Our target is the nascent polypeptide-associated complex protein from Candidatus Woesearchaeota, an archaeal member of a family that meets new protein chains as they leave the ribosome. The site spans a helix, several strands and nearby loops, with methionines and other nonpolar residues set among glutamines and a few charges.

Here is the target: MIPKINPRDMQKAMQRLGIKQEEIDAEEVIIKTSSKEIIIKEPQVLKVNMMGQDSFQISGKIQEKPILRITEEDIKTVMEQSDVSREKALKALEENNGDLAAAILSLKK

And here is the starting design, a 67-residue minibinder: NPPRYVLVGVLPFTTRSGKRVRIYKYRNVDTGEVVYDVEASSPDLTDDDEEMILVGALIVLNFLRRQ

Computed backbone of the complex, before any changes:
């Protein structure tokens, strides 16, 4: 159990030790890897600097999706073929792993 | 069976004396209890090193309190 420390003593210790922290008001956090995107919704983000070294503490609702090569041209094709909004066209492509024909079929019938 | 604790955070830093430290934060998946563990490049920690570690641990623990 870590003992409680009052905020003034905590802040004095941080100043003495060269520790800084900053809350970052982010709408989401995106981590791009070679094979997937990790998306953190409604995140809490705390940037901590300890003696010139930056790190981030992040929490939130995590979603992962594979990196799909969906072009603007693909989205436009689905929009025109299925007469749907950009958001619906993109969603259909994502749900069908970037397959144009499958995305269009999922929307037309 | 999986471990009762899940790693939920890491705070890495180098102390003023040059010791490399990692503070690991764990949550017990059964109880929700949060604990921390400390890894240092040397067991010979100065009083200043130990104070940095304590403050670092409090920062990591307090982060979840805001939820």
């Amino acid at each position: 159990m870590i003992p409680k420390i009052n905020p003034r003593d905590m802040q004095k210790a941080m100043q003495r030790l060269g520790i800084k922290q900053e809350e970052i008001d982010a709408e989401e956090v995106i981590i791009k890897t070679s094979s997937k995107e990790i998306i953190i919704k409604e995140p809490q983000v705390l940037k901590v600097n300890m003696m010139g070294q930056d790190s981030f503490q992040i929490s939130g609702k995590i979603q992962e999706k594979p990196i799909l090569r969906i072009t603007e041209e693909d989205i436009k094709t689905v929009m025109e073929q299925s007469d749907v909004s950009r958001e619906k066209a993109l969603k259909a492509l994502e749900e069908n792993n970037g397959d144009l024909a499958a995305a269009i079929l999922s929307l037309k019938k | 069976n999986p471990p009762r604790y899940v790693l939920v955070g890491v705070l890495p830093f180098t102390t003023r004396s040059g010791k490399r430290v990692r503070i690991y934060k764990y949550r017990n998946v059964d109880t929700g209890e949060v604990v921390y563990d400390v890894e240092a490049s040397s067991p010979d920690l100065t009083d200043d090193d130990e104070e940095m570690i304590l403050v670092g641990a409090l920062i990591v623990l307090n982060f979840l309190r805001r939820q």

Every structure and binding outcome here is a computed prediction, and nothing has been measured. Mutations are always in the binder, and each candidate is compared with the baseline, the best design so far. The starting design has no reliable placement on the target, so we cannot say what its residues touch.

We begin with Phe13 to Leu in the first strand and Met52 to Val in the helix. Predicted affinity falls. Both side chains become smaller while staying nonpolar, but without a dependable complex, no contact explains the loss.

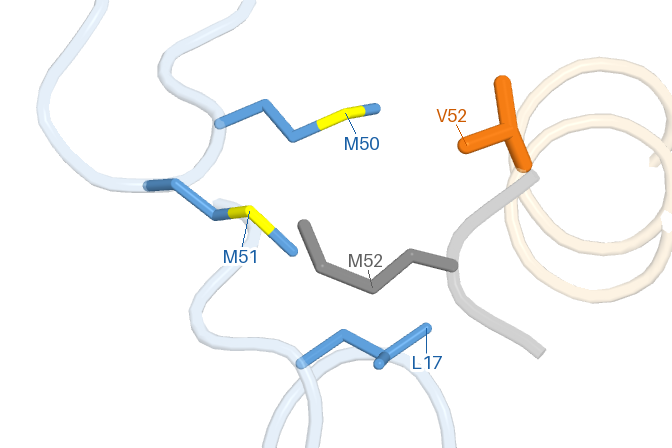
Met52 to Val, with the old side chain in gray, the new one in orange, and target Leu17, Met50 and Met51 in blue. Each close-up shows one of several predicted models, with close polar atoms joined by dashes; the text counts only contacts that most of the models share.

Next come Thr14 to Ser in the first strand, Asp48 to Tyr in the helix and Gln67 to Tyr at the chain's end. The set is predicted to be deleterious. With two added aromatic rings, the binder's position remains uncertain.

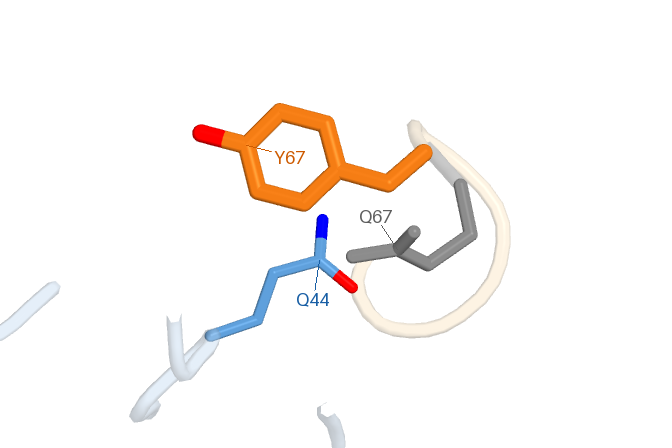
Gln67 to Tyr, shown with target Gln44.

Now take Ser41 to Asp in a loop, with Asp48 to Glu and Ala57 to Gly in the helix. This combination is predicted to be neutral, and the baseline stays. The mutations may each matter little, or their effects may cancel.

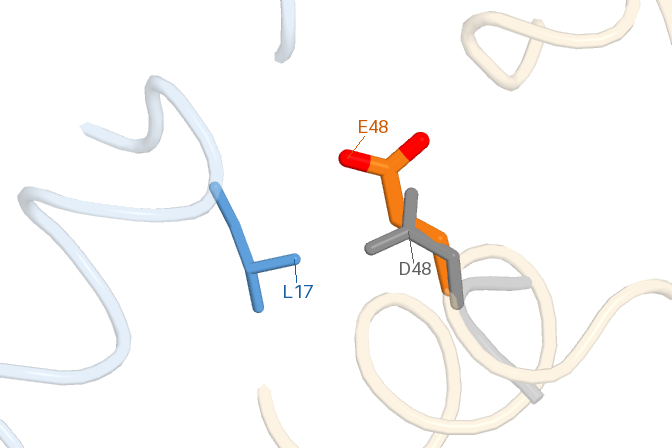
Asp48 to Glu, shown with target Leu17.

The fourth candidate carries Leu11 to Lys and Thr14 to Val in the first strand, plus Phe63 to Tyr in the helix. Here predicted affinity falls. Charge and hydroxyl groups change together, and we cannot separate their effects.

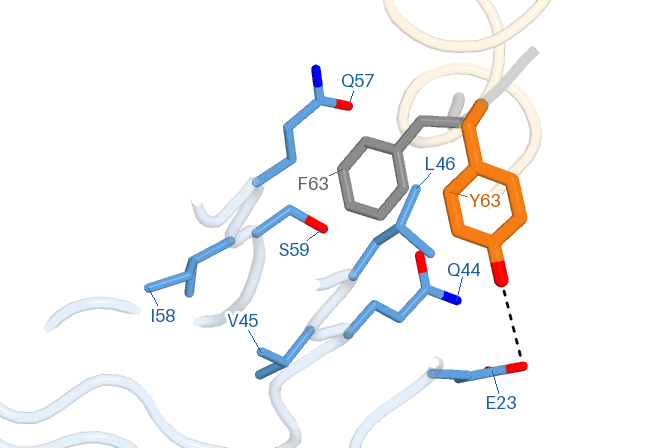
Phe63 to Tyr, with target residues including Glu23, Gln44 and Leu46.

What about Phe13 to Trp, together with Leu58 to Arg in the helix? The pair is predicted to be deleterious. Giving up a nonpolar helix residue may be costly, though no trustworthy contacts support that inference.

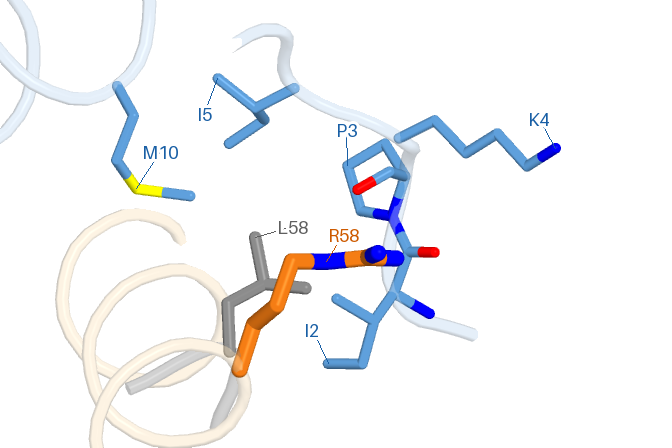
Leu58 to Arg, with target residues including Ile5 and Met10.

Within the helix, Glu51 to Asp shortens an acidic side chain, and Phe63 to Thr removes a ring. Predicted affinity falls. Both replacements generally suit helices less well, which might contribute.

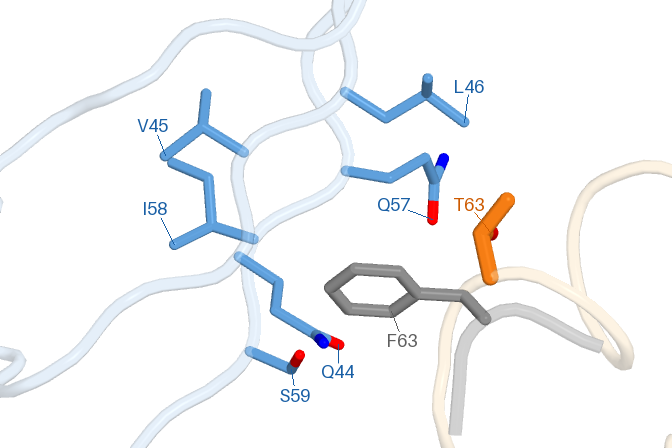
Phe63 to Thr, with target residues including Gln44, Leu46 and Gln57.

Another candidate pairs Leu11 to Phe with Leu58 to Ala. Adding bulk on the strand while trimming the helix is predicted to be deleterious, and no clear binding geometry emerges.

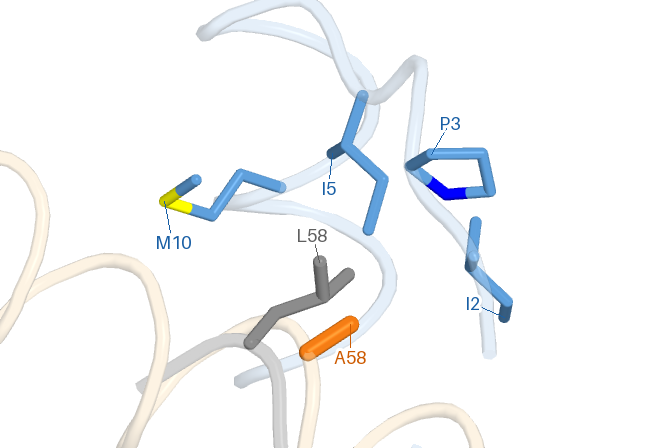
Leu58 to Ala, with target Ile2, Pro3, Ile5 and Met10.

Asp48 to Val and Val55 to Phe both make the helix more hydrophobic. With these, predicted affinity falls, so extra nonpolar surface does not seem sufficient in itself.

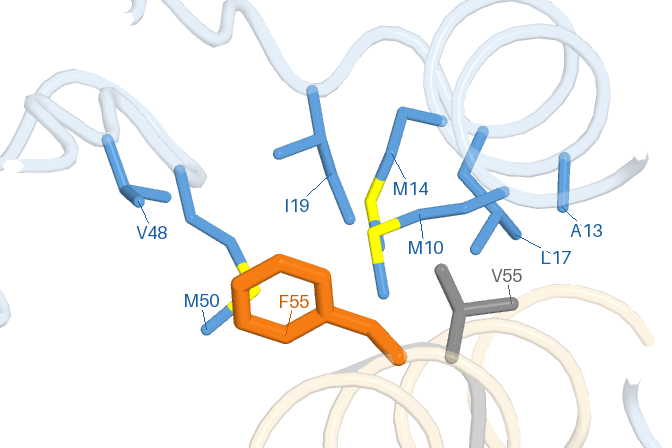
Val55 to Phe, with target residues including Met10, Leu17 and Ile19.

Then we have Val10 to Tyr in the first strand, Phe63 to Asp and Gln67 to Met. The trio is predicted to be deleterious. Exchanging a ring for a charge is the sharpest chemical change, but nothing isolates it.

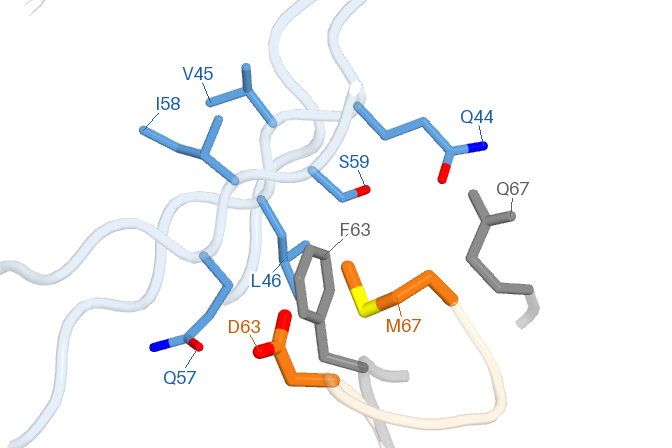
Phe63 to Asp and Gln67 to Met, with target residues including Gln44, Leu46 and Ser59.

Phe13 to Tyr adds a hydroxyl, while Glu51 to Asn removes a negative charge. Predicted affinity falls, with no settled interface to tell us why.

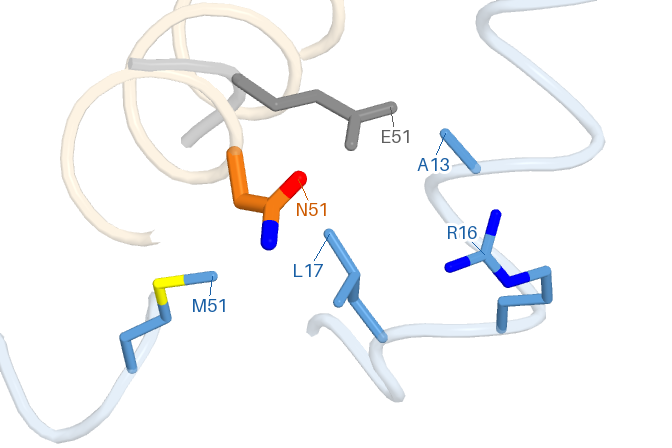
Glu51 to Asn, with target Ala13, Arg16, Leu17 and Met51.

Consider Phe13 to Ile alongside Tyr36 to Met in the third strand. Replacing these two aromatic residues is predicted to be deleterious. The cost could lie in the binder's own fold or in its fit to the target.

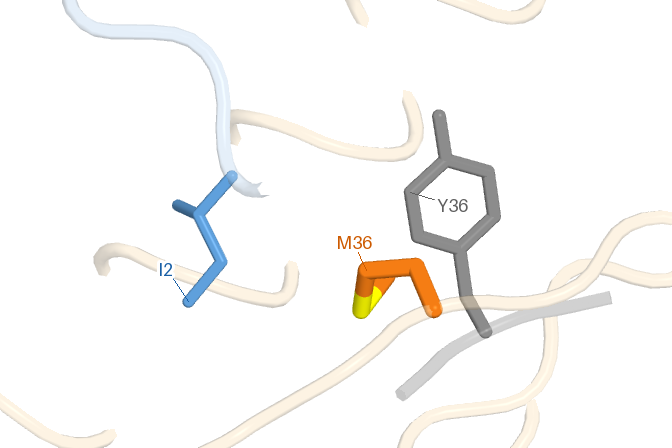
Tyr36 to Met, shown with target Ile2.

Phe13 to Trp returns, now with Leu54 to Tyr in the helix. Predicted affinity falls. Both candidates containing Trp13 fare poorly, although each has a second mutation that could be responsible.

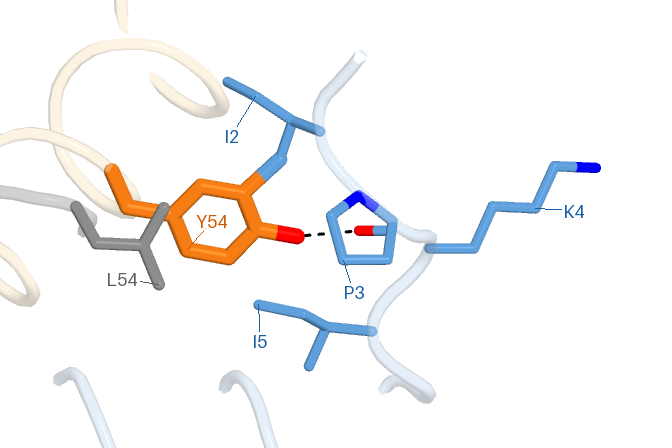
Leu54 to Tyr, with target Ile2, Pro3, Lys4 and Ile5.

The next candidate combines Leu11 to Phe, Arg16 to Val in a binder loop, and Asp48 to Tyr. It is predicted to be deleterious, and its placement is too uncertain to suggest a cause.

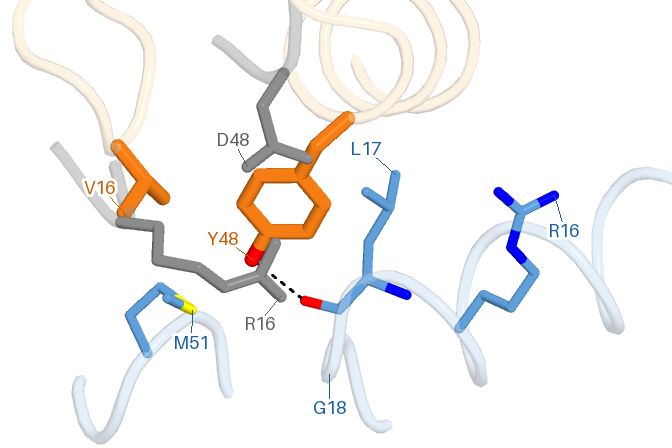
Binder Arg16 to Val and Asp48 to Tyr, with target Arg16, Leu17, Gly18 and Met51.

Val10 to Ile and Asp48 to Glu each add one carbon to a side chain. Predicted affinity rises sharply, and both mutations enter the baseline. The binder now has a well-defined position: Ile10 makes a backbone hydrogen bond to target Gln57, and Glu48 rests against target Leu17.

Isoleucine may help seat the strand, since a backbone bond depends on the side chain only indirectly. Glutamate reaches farther than aspartate and suits a helix better. Yet Glu48 also appears in the neutral third candidate, so we cannot credit either mutation alone.

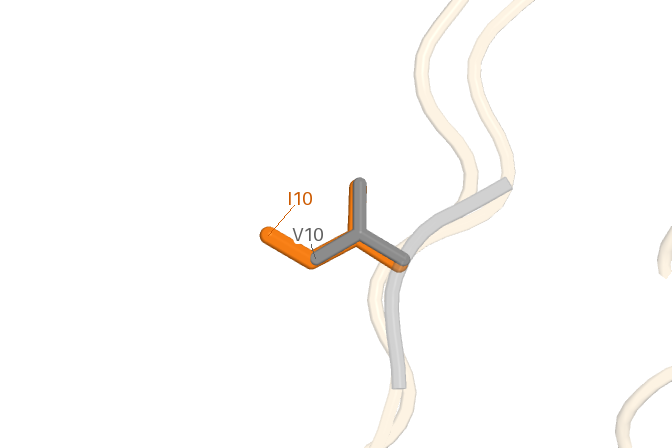
Val10 to Ile, with no target residue near enough to draw.

On this baseline we try Leu11 to Lys, Tyr36 to Leu and Phe63 to Thr. Leu11 lies against target Val48, Tyr36 grazes target Met1, and Phe63 meets target Gln44, Leu46, Gln57 and Ile58. Predicted affinity falls steeply. The binder loses its defined position, plausibly because a charge arrives at a nonpolar contact while a broad aromatic contact disappears.

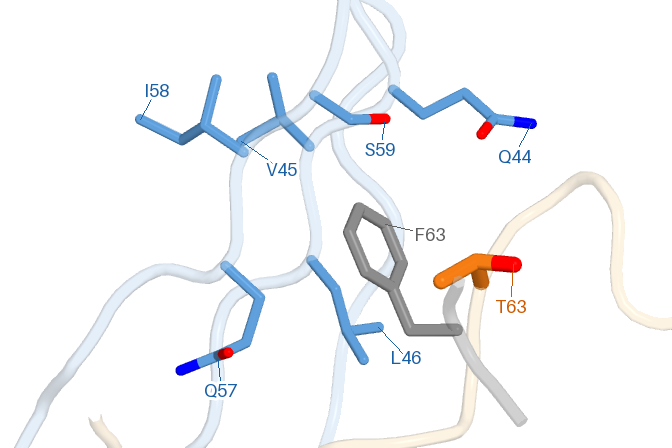
Phe63 to Thr, overlaid on the baseline's pose, with target residues including Gln44, Leu46, Gln57 and Ile58.

Now consider Lys25 to Phe in the second strand, with Glu50 to Arg and Phe63 to Trp in the helix. Lys25 and Glu50 have no consistent target partner, while Phe63 covers the patch we just saw. The set is predicted to be strongly beneficial, and all three mutations join the baseline.

Trp63 keeps the phenylalanine's partners and adds target Glu23 and Val45. Elsewhere, binder Leu11 gains target Met50, and binder Ile59 trades target Val48 for Met14 and Gln21. Binder Thr14 loses a hydrogen bond to target Gln53, though a backbone bond links them in the new complex. The larger ring probably covers the target's strands more fully. Phe25 and Arg50 make no lasting target contact, but they could help indirectly, so the gain belongs to the set.

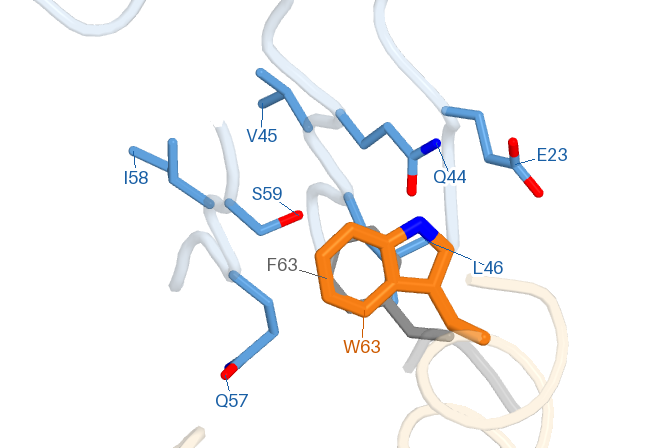
Phe63 to Trp, with target Glu23, Gln44, Val45, Leu46, Gln57, Ile58 and Ser59.

Next are Phe13 to Gln, Arg16 to Lys and Ile59 to Tyr. In the baseline, Phe13 touches target Met50, binder Arg16 leans on target Met51, and Ile59 meets target Met14 and Gln21. Predicted affinity falls a long way.

Gln13 still contacts Met50, but Lys16 only brushes Met51. Tyr59 keeps its predecessor's partners, adds target Met10 and Leu46, and hydrogen-bonds to Gln21. Binder Met52 and Val55 also gain contacts, while Trp63 loses target Ile58. More contacts, then, need not mean higher predicted affinity. Tyrosine may shift the helix, and the other two replacements may cover the methionines less well.

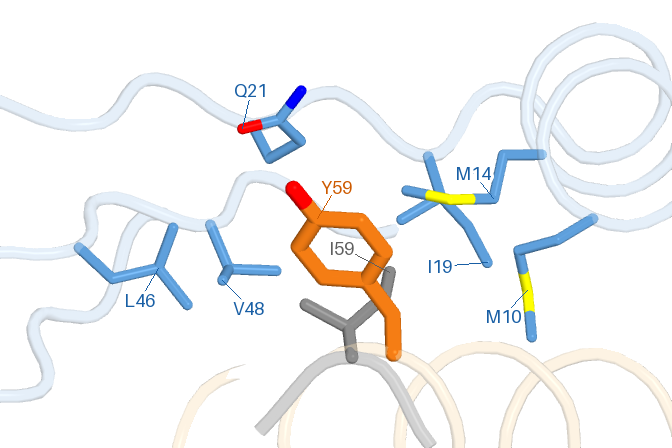
Ile59 to Tyr, with target residues including Met10, Met14, Gln21 and Leu46.

Another candidate groups Val55 to Phe, Gly56 to Val and Ile59 to Asn in the helix. Val55 nestles among target Met10, Leu17 and Ile19, Gly56 just reaches target Met50, and Ile59 contacts target Met14 and Gln21. The combination is predicted to be severely deleterious, and no reliable placement remains. Added bulk may crowd a close-fitting face, while asparagine removes nonpolar surface.

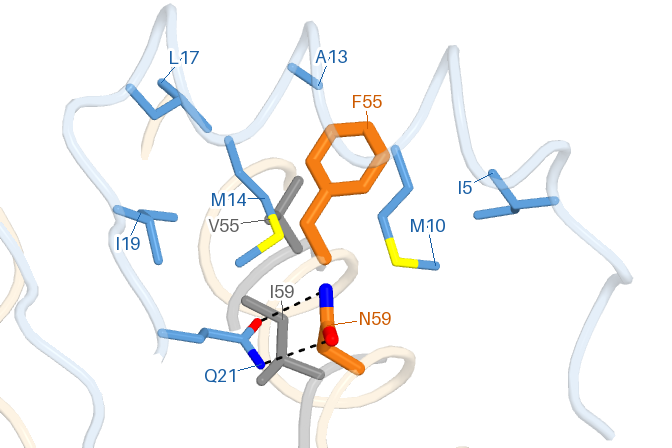
Val55 to Phe and Ile59 to Asn, with target residues including Met10, Met14, Leu17, Ile19 and Gln21.

The best design therefore carries Val10 to Ile, Lys25 to Phe, Asp48 to Glu, Glu50 to Arg and Phe63 to Trp. Its interface is confidently modelled, and its predicted affinity is far above the start's.

Here is its sequence: NPPRYVLVGILPFTTRSGKRVRIYFYRNVDTGEVVYDVEASSPDLTDEDREMILVGALIVLNWLRRQ

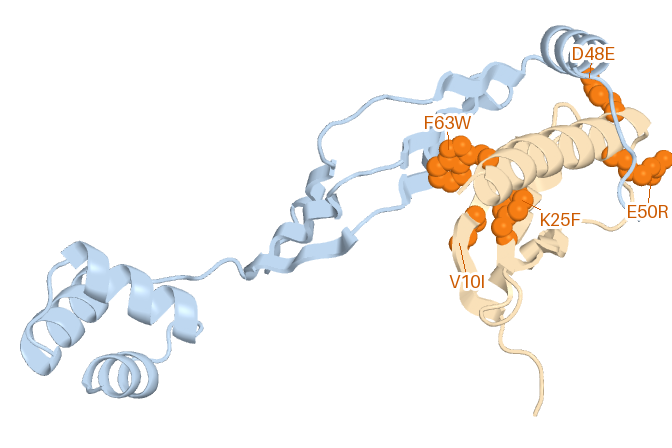
The whole final complex, with the target in pale blue, the binder in pale orange and the mutated side chains as orange spheres.

So what does this target want? The predictions favor a strand and a helix working together. On the strand, Ile10 and Thr14 make backbone hydrogen bonds to target Gln57 and Gln53, while nonpolar Leu11 and Phe13 cover target Met50. Along the helix, medium-sized nonpolar residues, Met52, Val55, Leu58 and Ile59, meet the target surface around Met10, Met14 and Leu17. Near the helix's end, the favored design places a large aromatic, Trp63, across the target's strands.

Polar residues border this core. Glu48 lies against target Leu17, Glu51 and Arg66 form salt bridges with target Arg16 and Glu23, and Gln67 hydrogen-bonds to target Gln44 and Ser59. Because the mutations all come in groups, advice about any one binder position is an inference. With that caution, the predictions favor keeping phenylalanine at 13 and leucine at 58, and avoiding a charge at 11, extra bulk at 55 and 56, polar replacements at 59, and small or charged residues at 63.